An arginine flanked by two more arginines sits in a loop at the center of this site. The target is an RNA-binding S4, ribosome-associated protein from the Terrabacteria group, possibly just one domain of it, and the binder is a helical minibinder of 87 residues.

Target sequence: MPERTVAISTDTIKLDAFLKWAGAAQTGGEAKQRIQRGEVQVNGVPERRRGRLLRPGDRVHLSGQPPLLVARGSV

Starting binder sequence: SMEEYLASMSPERRAVKKAAYIVSDRLEDAIDEGKASTLSPEERRELEETLERYDRDMTSVPKYPISMIAEVTADMARILARILARQ

This is the structural model for those sequences.
């Protein structure tokens, strides 16, 4: 599936917050569960820590959804 | 998938990563529940530094030695035990 770029307004964002921000998870609880189940990859590696900080350039992939590229948004 | 990822590595590496996941999940739960509030500023700094090491050591590129993953897991477990003992 084609990669989708998601802009963040800060230098970093926690993985669970990013999934909500991107619309990949509907609630923080859903994000947490999916992360802890190993359904989320960061830079090609399953990530289970929901507090993992993401930075522009990181790639996030939730099973069954398009890969997401973290980007820095303009003001 | 997680299954495919874990199957792609040696049995030793798989076991070490599984242990790391268990400990980090428990540590994150304790933090979410407010239990880390009993840590001193120095202990809080240790926790933050250890989690940064965990995030680095668990990457695929570069690939970190099993011994480093085991070390950071032991450090997380020690911090978790300290937190739980103070409840």
């Amino acid at each position: 599936m084609p990669e989708r770029t998601v802009a963040i307004s800060t230098d970093t964002i926690k993985l669970d917050a990013f999934l909500k921000w991107a619309g990949a998870a509907q609630t923080g609880g859903e994000a947490k569960q999916r992360i802890q189940r190993g359904e989320v990859q960061v830079n090609g590696v399953p990530e289970r820590r929901r507090g993992r900080l993401l930075r522009p350039g990181d790639r996030v992939h939730l099973s069954g959804q398009p890969p997401l590229l973290v980007a820095r948004g303009s003001v | 998938s997680m299954e495919e990822y874990l199957a792609s590595m040696s049995p030793e590496r798989r076991a070490v990563k599984k242990a790391a996941y268990i400990v980090s999940d428990r540590l994150e739960d304790a933090i979410d529940e407010g239990k880390a509030s009993t840590l001193s500023p120095e202990e809080r700094r240790e926790l933050e530094e250890t989690l940064e090491r965990y995030d680095r050591d668990m990457t695929s590129v570069p690939k970190y030695p099993i011994s480093m993953i085991a070390e950071v897991t032991a450090d997380m477990a020690r911090i978790l035990a300290r937190i739980l003992a103070r409840q």

All structures and binding outcomes here are computed by a model, and none is measured.

The central arginine is the target's Arg49, between Arg48 and Arg50. At the start, the binder's Glu28 and Asp55 form salt bridges with it, while Leu51 and Tyr54 lie against it. The binder's Asp25 pairs with Arg48 and its Asp32 with Arg50. Each candidate is made from the template, the best design so far, and compared with it.

## Candidate 1: position 8

Note on serine 8 to threonine: predicted binding goes down. Ser8, in the binder's first helix, has no steady contact with the target, and with threonine the model cannot place the binder reliably. The contacts do not explain this, though a β-branched side chain may suit the helix less well. The template stays.

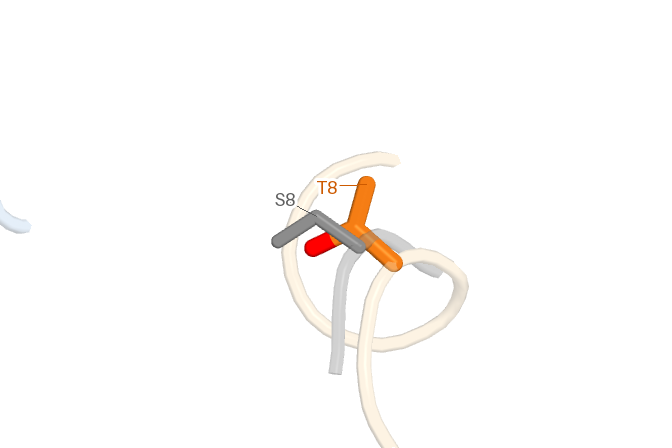
Serine 8 to threonine, laid onto the template's pose, with no target residue near enough to draw; close-ups show old side chains in gray, new ones in orange and target residues in blue. Each close-up shows one of several predicted models, with close polar atoms joined by dashes; a bond that most other predictions lack is treated as absent in the text.

## Candidate 2: position 55

The aspartate 55 to glutamate variant is predicted to bind less strongly. From the third helix, Asp55 pairs with the target's Arg49 and rests against Arg52, close to the like-charged Glu47. Glutamate yields no dependable arrangement of the complex. The charge is the same, so the extra methylene may be what fits poorly. Asp55 stays.

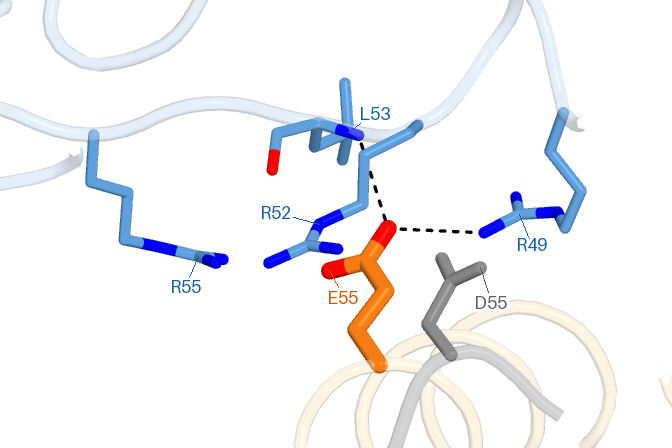
Aspartate 55 to glutamate, with the target's Arg49, Arg52, Leu53 and Arg55.

## Candidate 3: positions 59 and 63

From what the model says, threonine 59 to alanine together with lysine 63 to glutamate likely enhances binding greatly. Thr59, in the third helix, only grazes the target's Val45, and alanine grazes Val45 and Arg52. Loop position 63 makes no steady target contact before or after.

Such small contact changes do not account for the gain. Alanine may stabilize the helix, and swapping a positive charge for a negative one may suit this basic site at a distance, but neither edit is tested alone. Both enter the template.

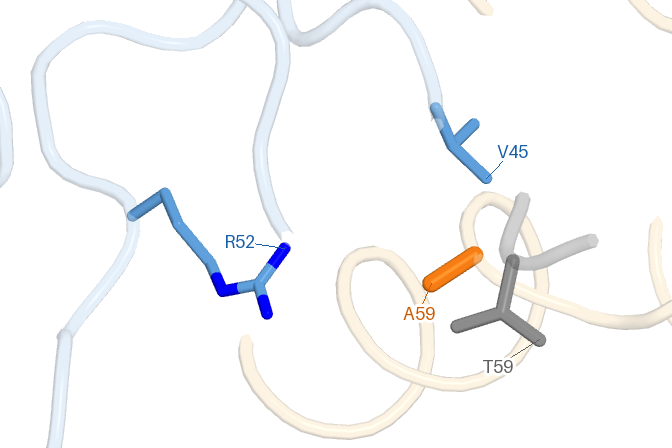
Threonine 59 to alanine, with the target's Val45 and Arg52.

## Candidate 4: position 28

The predicted effect of glutamate 28 to asparagine, judged against the template, is a large reduction in binding. Glu28, in the second helix, lies along the target's Arg49, forms a salt bridge with it, and hydrogen bonds to the backbone of Arg50 and Gly51. With asparagine, the binder's placement becomes uncertain. A shorter, neutral side chain presumably cannot serve both the arginine and the backbone. Glu28 stays.

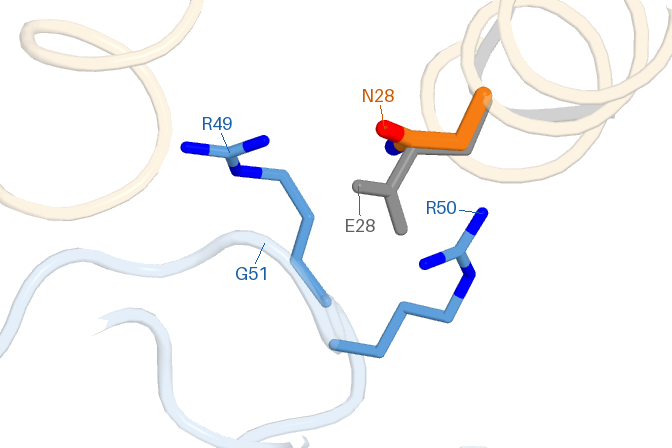
Glutamate 28 to asparagine, laid onto the template's pose, with the target's Arg49, Arg50 and Gly51.

## Candidate 5: position 51

In the leucine 51 to phenylalanine variant, the binder's modelled hold on the target is stronger. Both side chains sit against the target's Arg49 from the third helix, but an aromatic ring offers a broader, flatter face and may allow a cation–π interaction.

The binder's Glu28 also gains a salt bridge, close packing and a backbone hydrogen bond with Arg50, while the binder's Asp32 loses a salt bridge with the target's Lys32. Part of the benefit may therefore come from a better-seated Glu28. Phe51 joins the template.

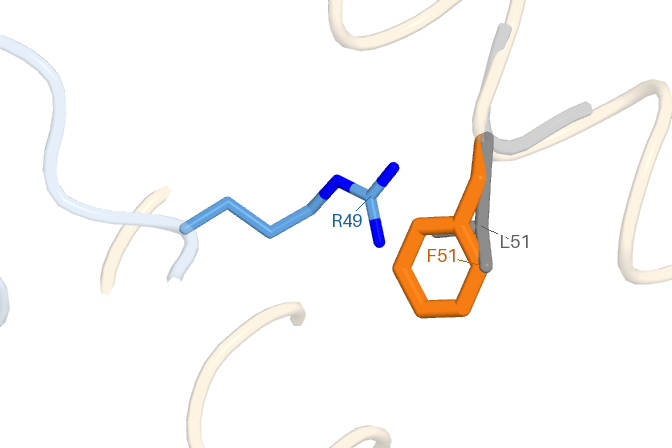
Leucine 51 to phenylalanine, with the target's Arg49.

## Candidate 6: positions 28 and 51

Note on glutamate 28 to lysine with phenylalanine 51 to methionine: predicted binding goes down sharply. The model finds no convincing fit to replace the contacts of Glu28 and Phe51. Lysine would bring a positive charge up to the target's Arg49 and Arg50, and methionine removes the ring beside Arg49. Their shares of the loss cannot be separated, and neither is kept.

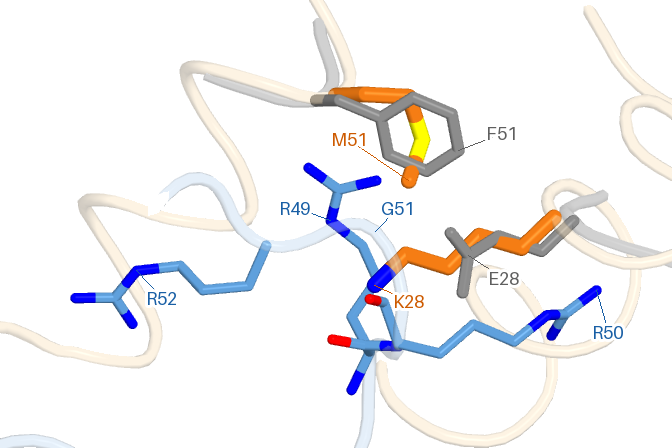
Glutamate 28 to lysine and phenylalanine 51 to methionine, laid onto the template's pose, with the target's Arg49, Arg50, Gly51 and Arg52.

## Candidate 7: positions 21 and 28

The variant combining tyrosine 21 to aspartate and glutamate 28 to tyrosine is expected to bind far less strongly. In the template, Tyr21 of the second helix leans on the target's Arg48, and Glu28 engages Arg49 through Gly51. The variant has no reliable placement. Aspartate might in principle pair with Arg48, but any such benefit fails to offset losing both original side chains. The template is unchanged.

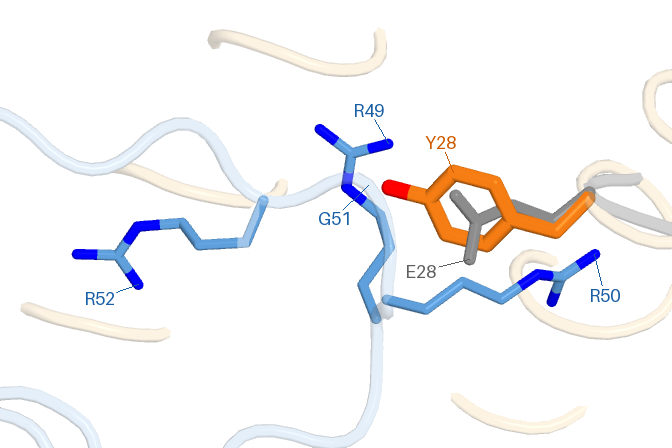
Glutamate 28 to tyrosine, laid onto the template's pose, with the target's Arg49, Arg50, Gly51 and Arg52.

## Candidate 8: position 21

From what the model says, tyrosine 21 to proline likely diminishes binding greatly. The ring that meets the target's Arg48 is gone, and the complex no longer has a well-defined arrangement. Proline also lacks the backbone NH that a helix needs, so distortion may add to the lost contact. Tyr21 stays.

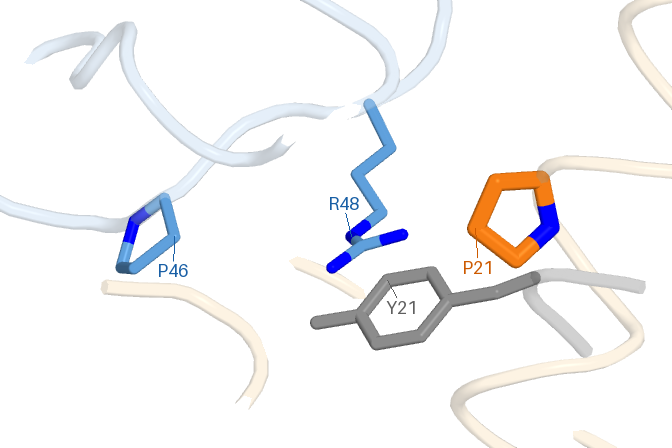
Tyrosine 21 to proline, with the target's Pro46 and Arg48.

## Candidate 9: positions 54 and 59

The predicted effect of tyrosine 54 to alanine with alanine 59 to leucine is a large reduction in binding. Tyr54 lies against the target's Arg49, whereas alanine makes no lasting contact. Leu59 brushes the target's Glu47 where Ala59 brushed Val45.

The binder shifts. Its Met2 leaves Gly38 and Pro46, its Tyr5 trades Val45 for Arg48, and its Asp25 gains salt bridges with the target's Lys32 and Arg50. Losing a ring beside Arg49 is a plausible cause, but the bulkier leucine could contribute. Both edits are dropped.

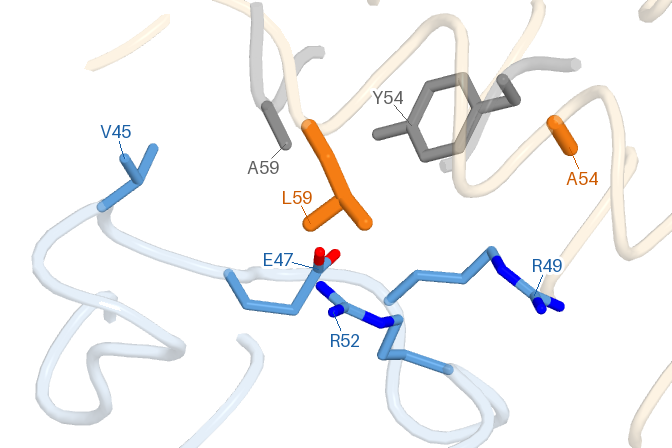
Tyrosine 54 to alanine and alanine 59 to leucine, with the target's Val45, Glu47, Arg49 and Arg52.

## Candidate 10: position 29

In the aspartate 29 to serine variant, the binder's predicted hold is much weaker. In the template, Asp29 of the second helix forms salt bridges with the target's Lys32 and Arg50. Serine, short and neutral, keeps neither. The binder's Asp25 also loses its salt bridge with Arg48, and Glu28 loses its backbone-mediated hydrogen bonds with Arg50, which suggests that these acids help position one another. Asp29 stays.

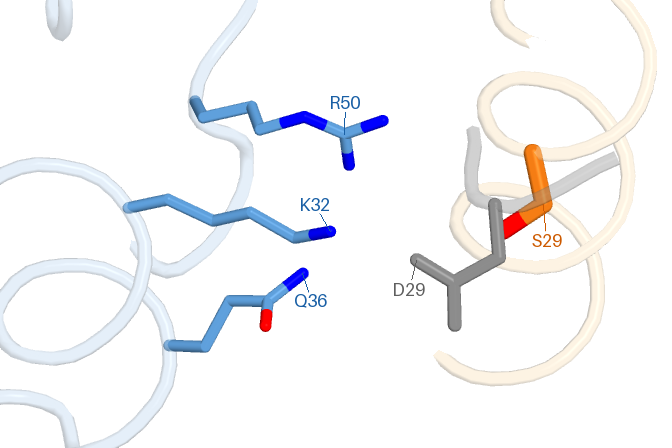
Aspartate 29 to serine, with the target's Lys32, Gln36 and Arg50.

## Candidate 11: positions 28 and 51

Note on glutamate 28 to methionine with phenylalanine 51 to aspartate: predicted binding falls steeply. Both original residues touch the target's Arg49, and without them the model cannot settle on a complex. Methionine has the length but not the polar tip of glutamate, and an acid at position 51 evidently does not make up for it. Neither edit is carried forward.

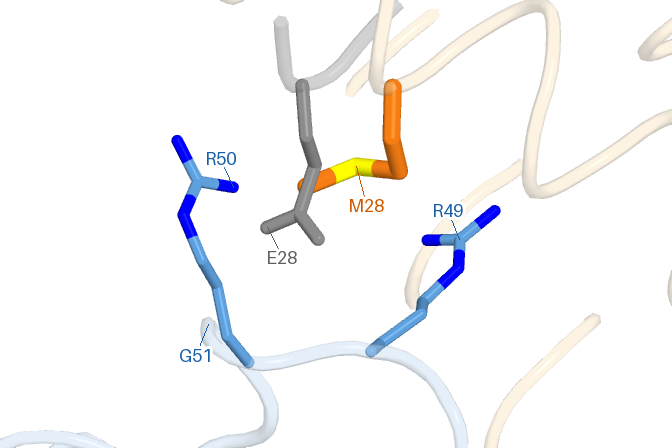
Glutamate 28 to methionine, with the target's Arg49, Arg50 and Gly51.

## Candidate 12: position 51

The phenylalanine 51 to valine variant is predicted to bind much less strongly. Valine only just reaches the target's Arg49, and the binder's Glu28 loses the backbone hydrogen bond to Arg50 that arrived with Phe51. Taken with the leucine result, this suggests that the position needs enough reach and surface to cover the arginine. Phe51 stays.

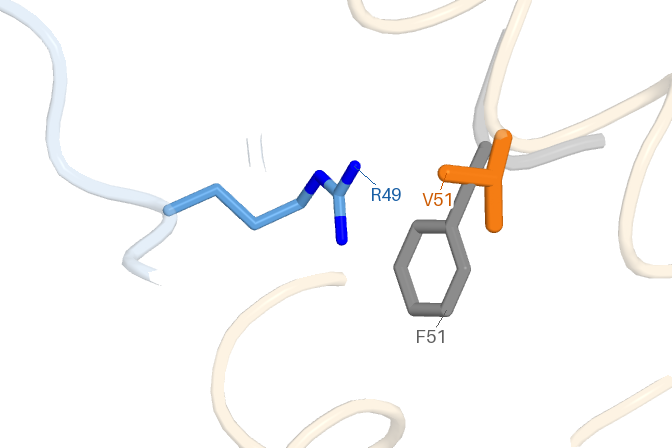
Phenylalanine 51 to valine, with the target's Arg49.

## Candidate 13: position 28

From what the model says, glutamate 28 to tyrosine on its own likely diminishes binding greatly. The salt bridges to the target's Arg49 and Arg50 depend on a carboxylate, and with a bulky neutral ring no trustworthy arrangement emerges. This edit alone could explain candidate 7, leaving the effect of aspartate at position 21 unresolved. Glu28 stays.

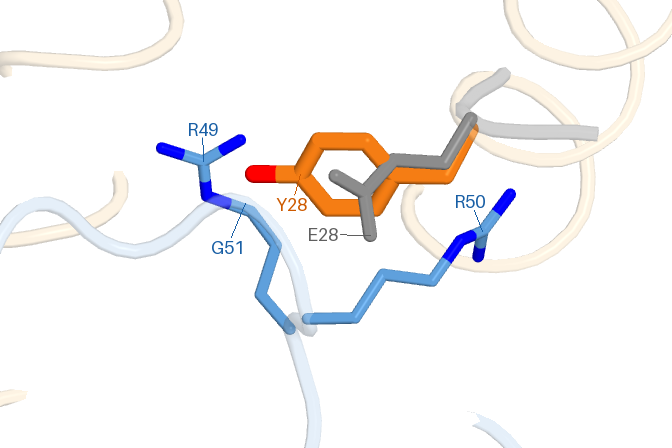
Glutamate 28 to tyrosine, laid onto the template's pose, with the target's Arg49, Arg50 and Gly51.

## Candidate 14: position 55

The predicted effect of aspartate 55 to asparagine on binding is roughly neutral. Asparagine gives up the salt bridge with the target's Arg49 and the contact with Arg52. In exchange, it hydrogen bonds to Glu47, formerly a like-charged neighbor, and to the backbone of Arg48 and Arg49.

The binder shifts, with Met2 leaving Gly38, Pro46 and Arg48 for Gln33 and Arg37, and Tyr5 also meeting Arg37. Set beside the glutamate result, this suggests that length matters more than charge here. The template keeps Asp55.

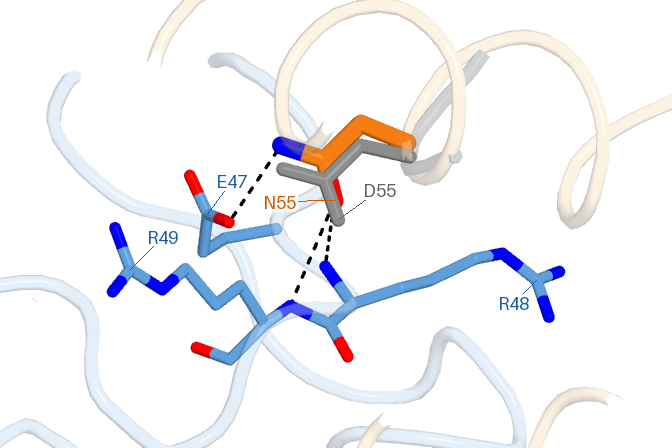
Aspartate 55 to asparagine, with the old binder laid onto the new pose and the target's Glu47, Arg48 and Arg49 drawn.

## Candidate 15: position 5

In the tyrosine 5 to aspartate variant, the binder's modelled hold is much weaker. Tyr5, in the first helix, covers the target's Val45 and Pro46, and with aspartate the model loses confidence in where the binder sits. A small charged group is probably a poor match for this nonpolar patch, however basic the surroundings. Tyr5 stays.

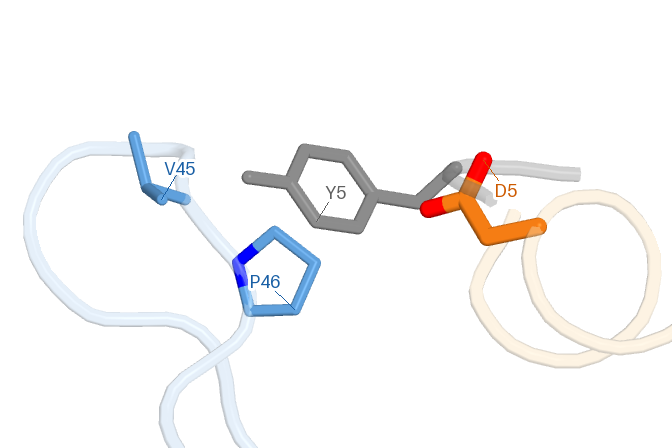
Tyrosine 5 to aspartate, with the target's Val45 and Pro46.

## Candidate 16: position 21

Note on tyrosine 21 to arginine: predicted binding goes down a long way. Arginine still lies against the target's Arg48, but now puts like charges together. The binder's Asp25 loses Arg48 and turns to Gln36 and Arg50, its Asp32 gains a salt bridge with Lys14, and its Tyr5 comes off Val45 and Pro46. Repulsion plausibly unsettles this side of the interface, and the new polar contacts do not compensate. Tyr21 stays.

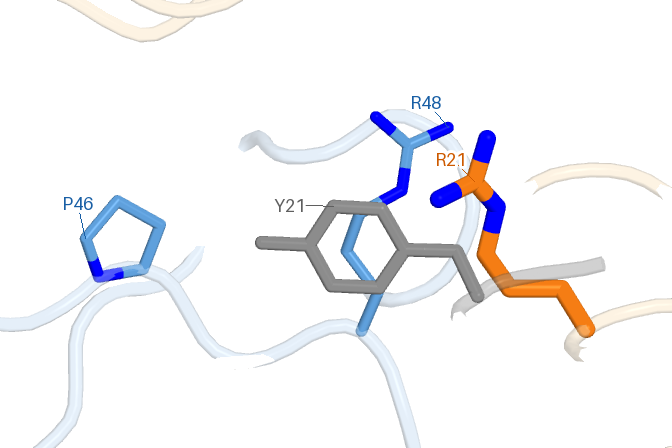
Tyrosine 21 to arginine, with the target's Pro46 and Arg48.

## What the predictions favor

The best design is candidate 5, which carries leucine 51 to phenylalanine, threonine 59 to alanine and lysine 63 to glutamate. It is predicted to bind far better than the start, with a confidently modelled interface.

Final binder sequence: SMEEYLASMSPERRAVKKAAYIVSDRLEDAIDEGKASTLSPEERRELEETFERYDRDMASVPEYPISMIAEVTADMARILARILARQ

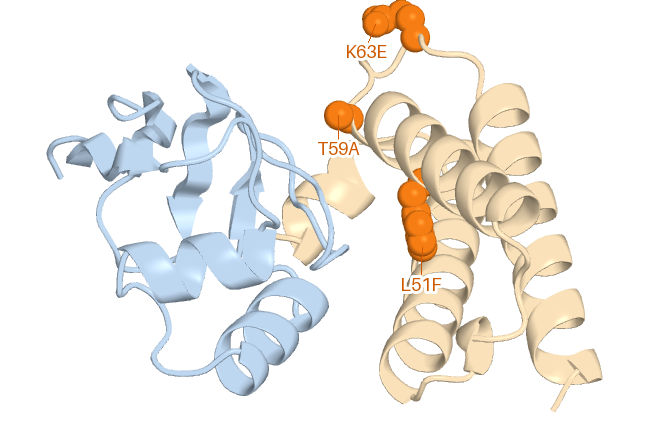
The whole final complex, with the target in pale blue, the binder in pale orange and side chains that differ from the start as orange spheres.

The predictions favor meeting the target's arginines with both acids and aromatic rings. On the binder, Glu28 reaches Arg49, Arg50 and the loop backbone, and every candidate that replaces it fares far worse. Asp29 links the target's Lys32 and Arg50, supported by Asp25 and Asp32, which are never edited. Phe51 and Tyr54 cover Arg49, Tyr21 meets Arg48, and Tyr5 covers Val45 and Pro46. Position 55 suits a short polar side chain, either aspartate or asparagine, and Ala59 and Glu63 are supported as a pair.

The predictions argue against removing the acids at 28 or 29, shrinking position 51, lengthening position 55, placing proline or a positive charge at 21, and putting an acid against the nonpolar patch.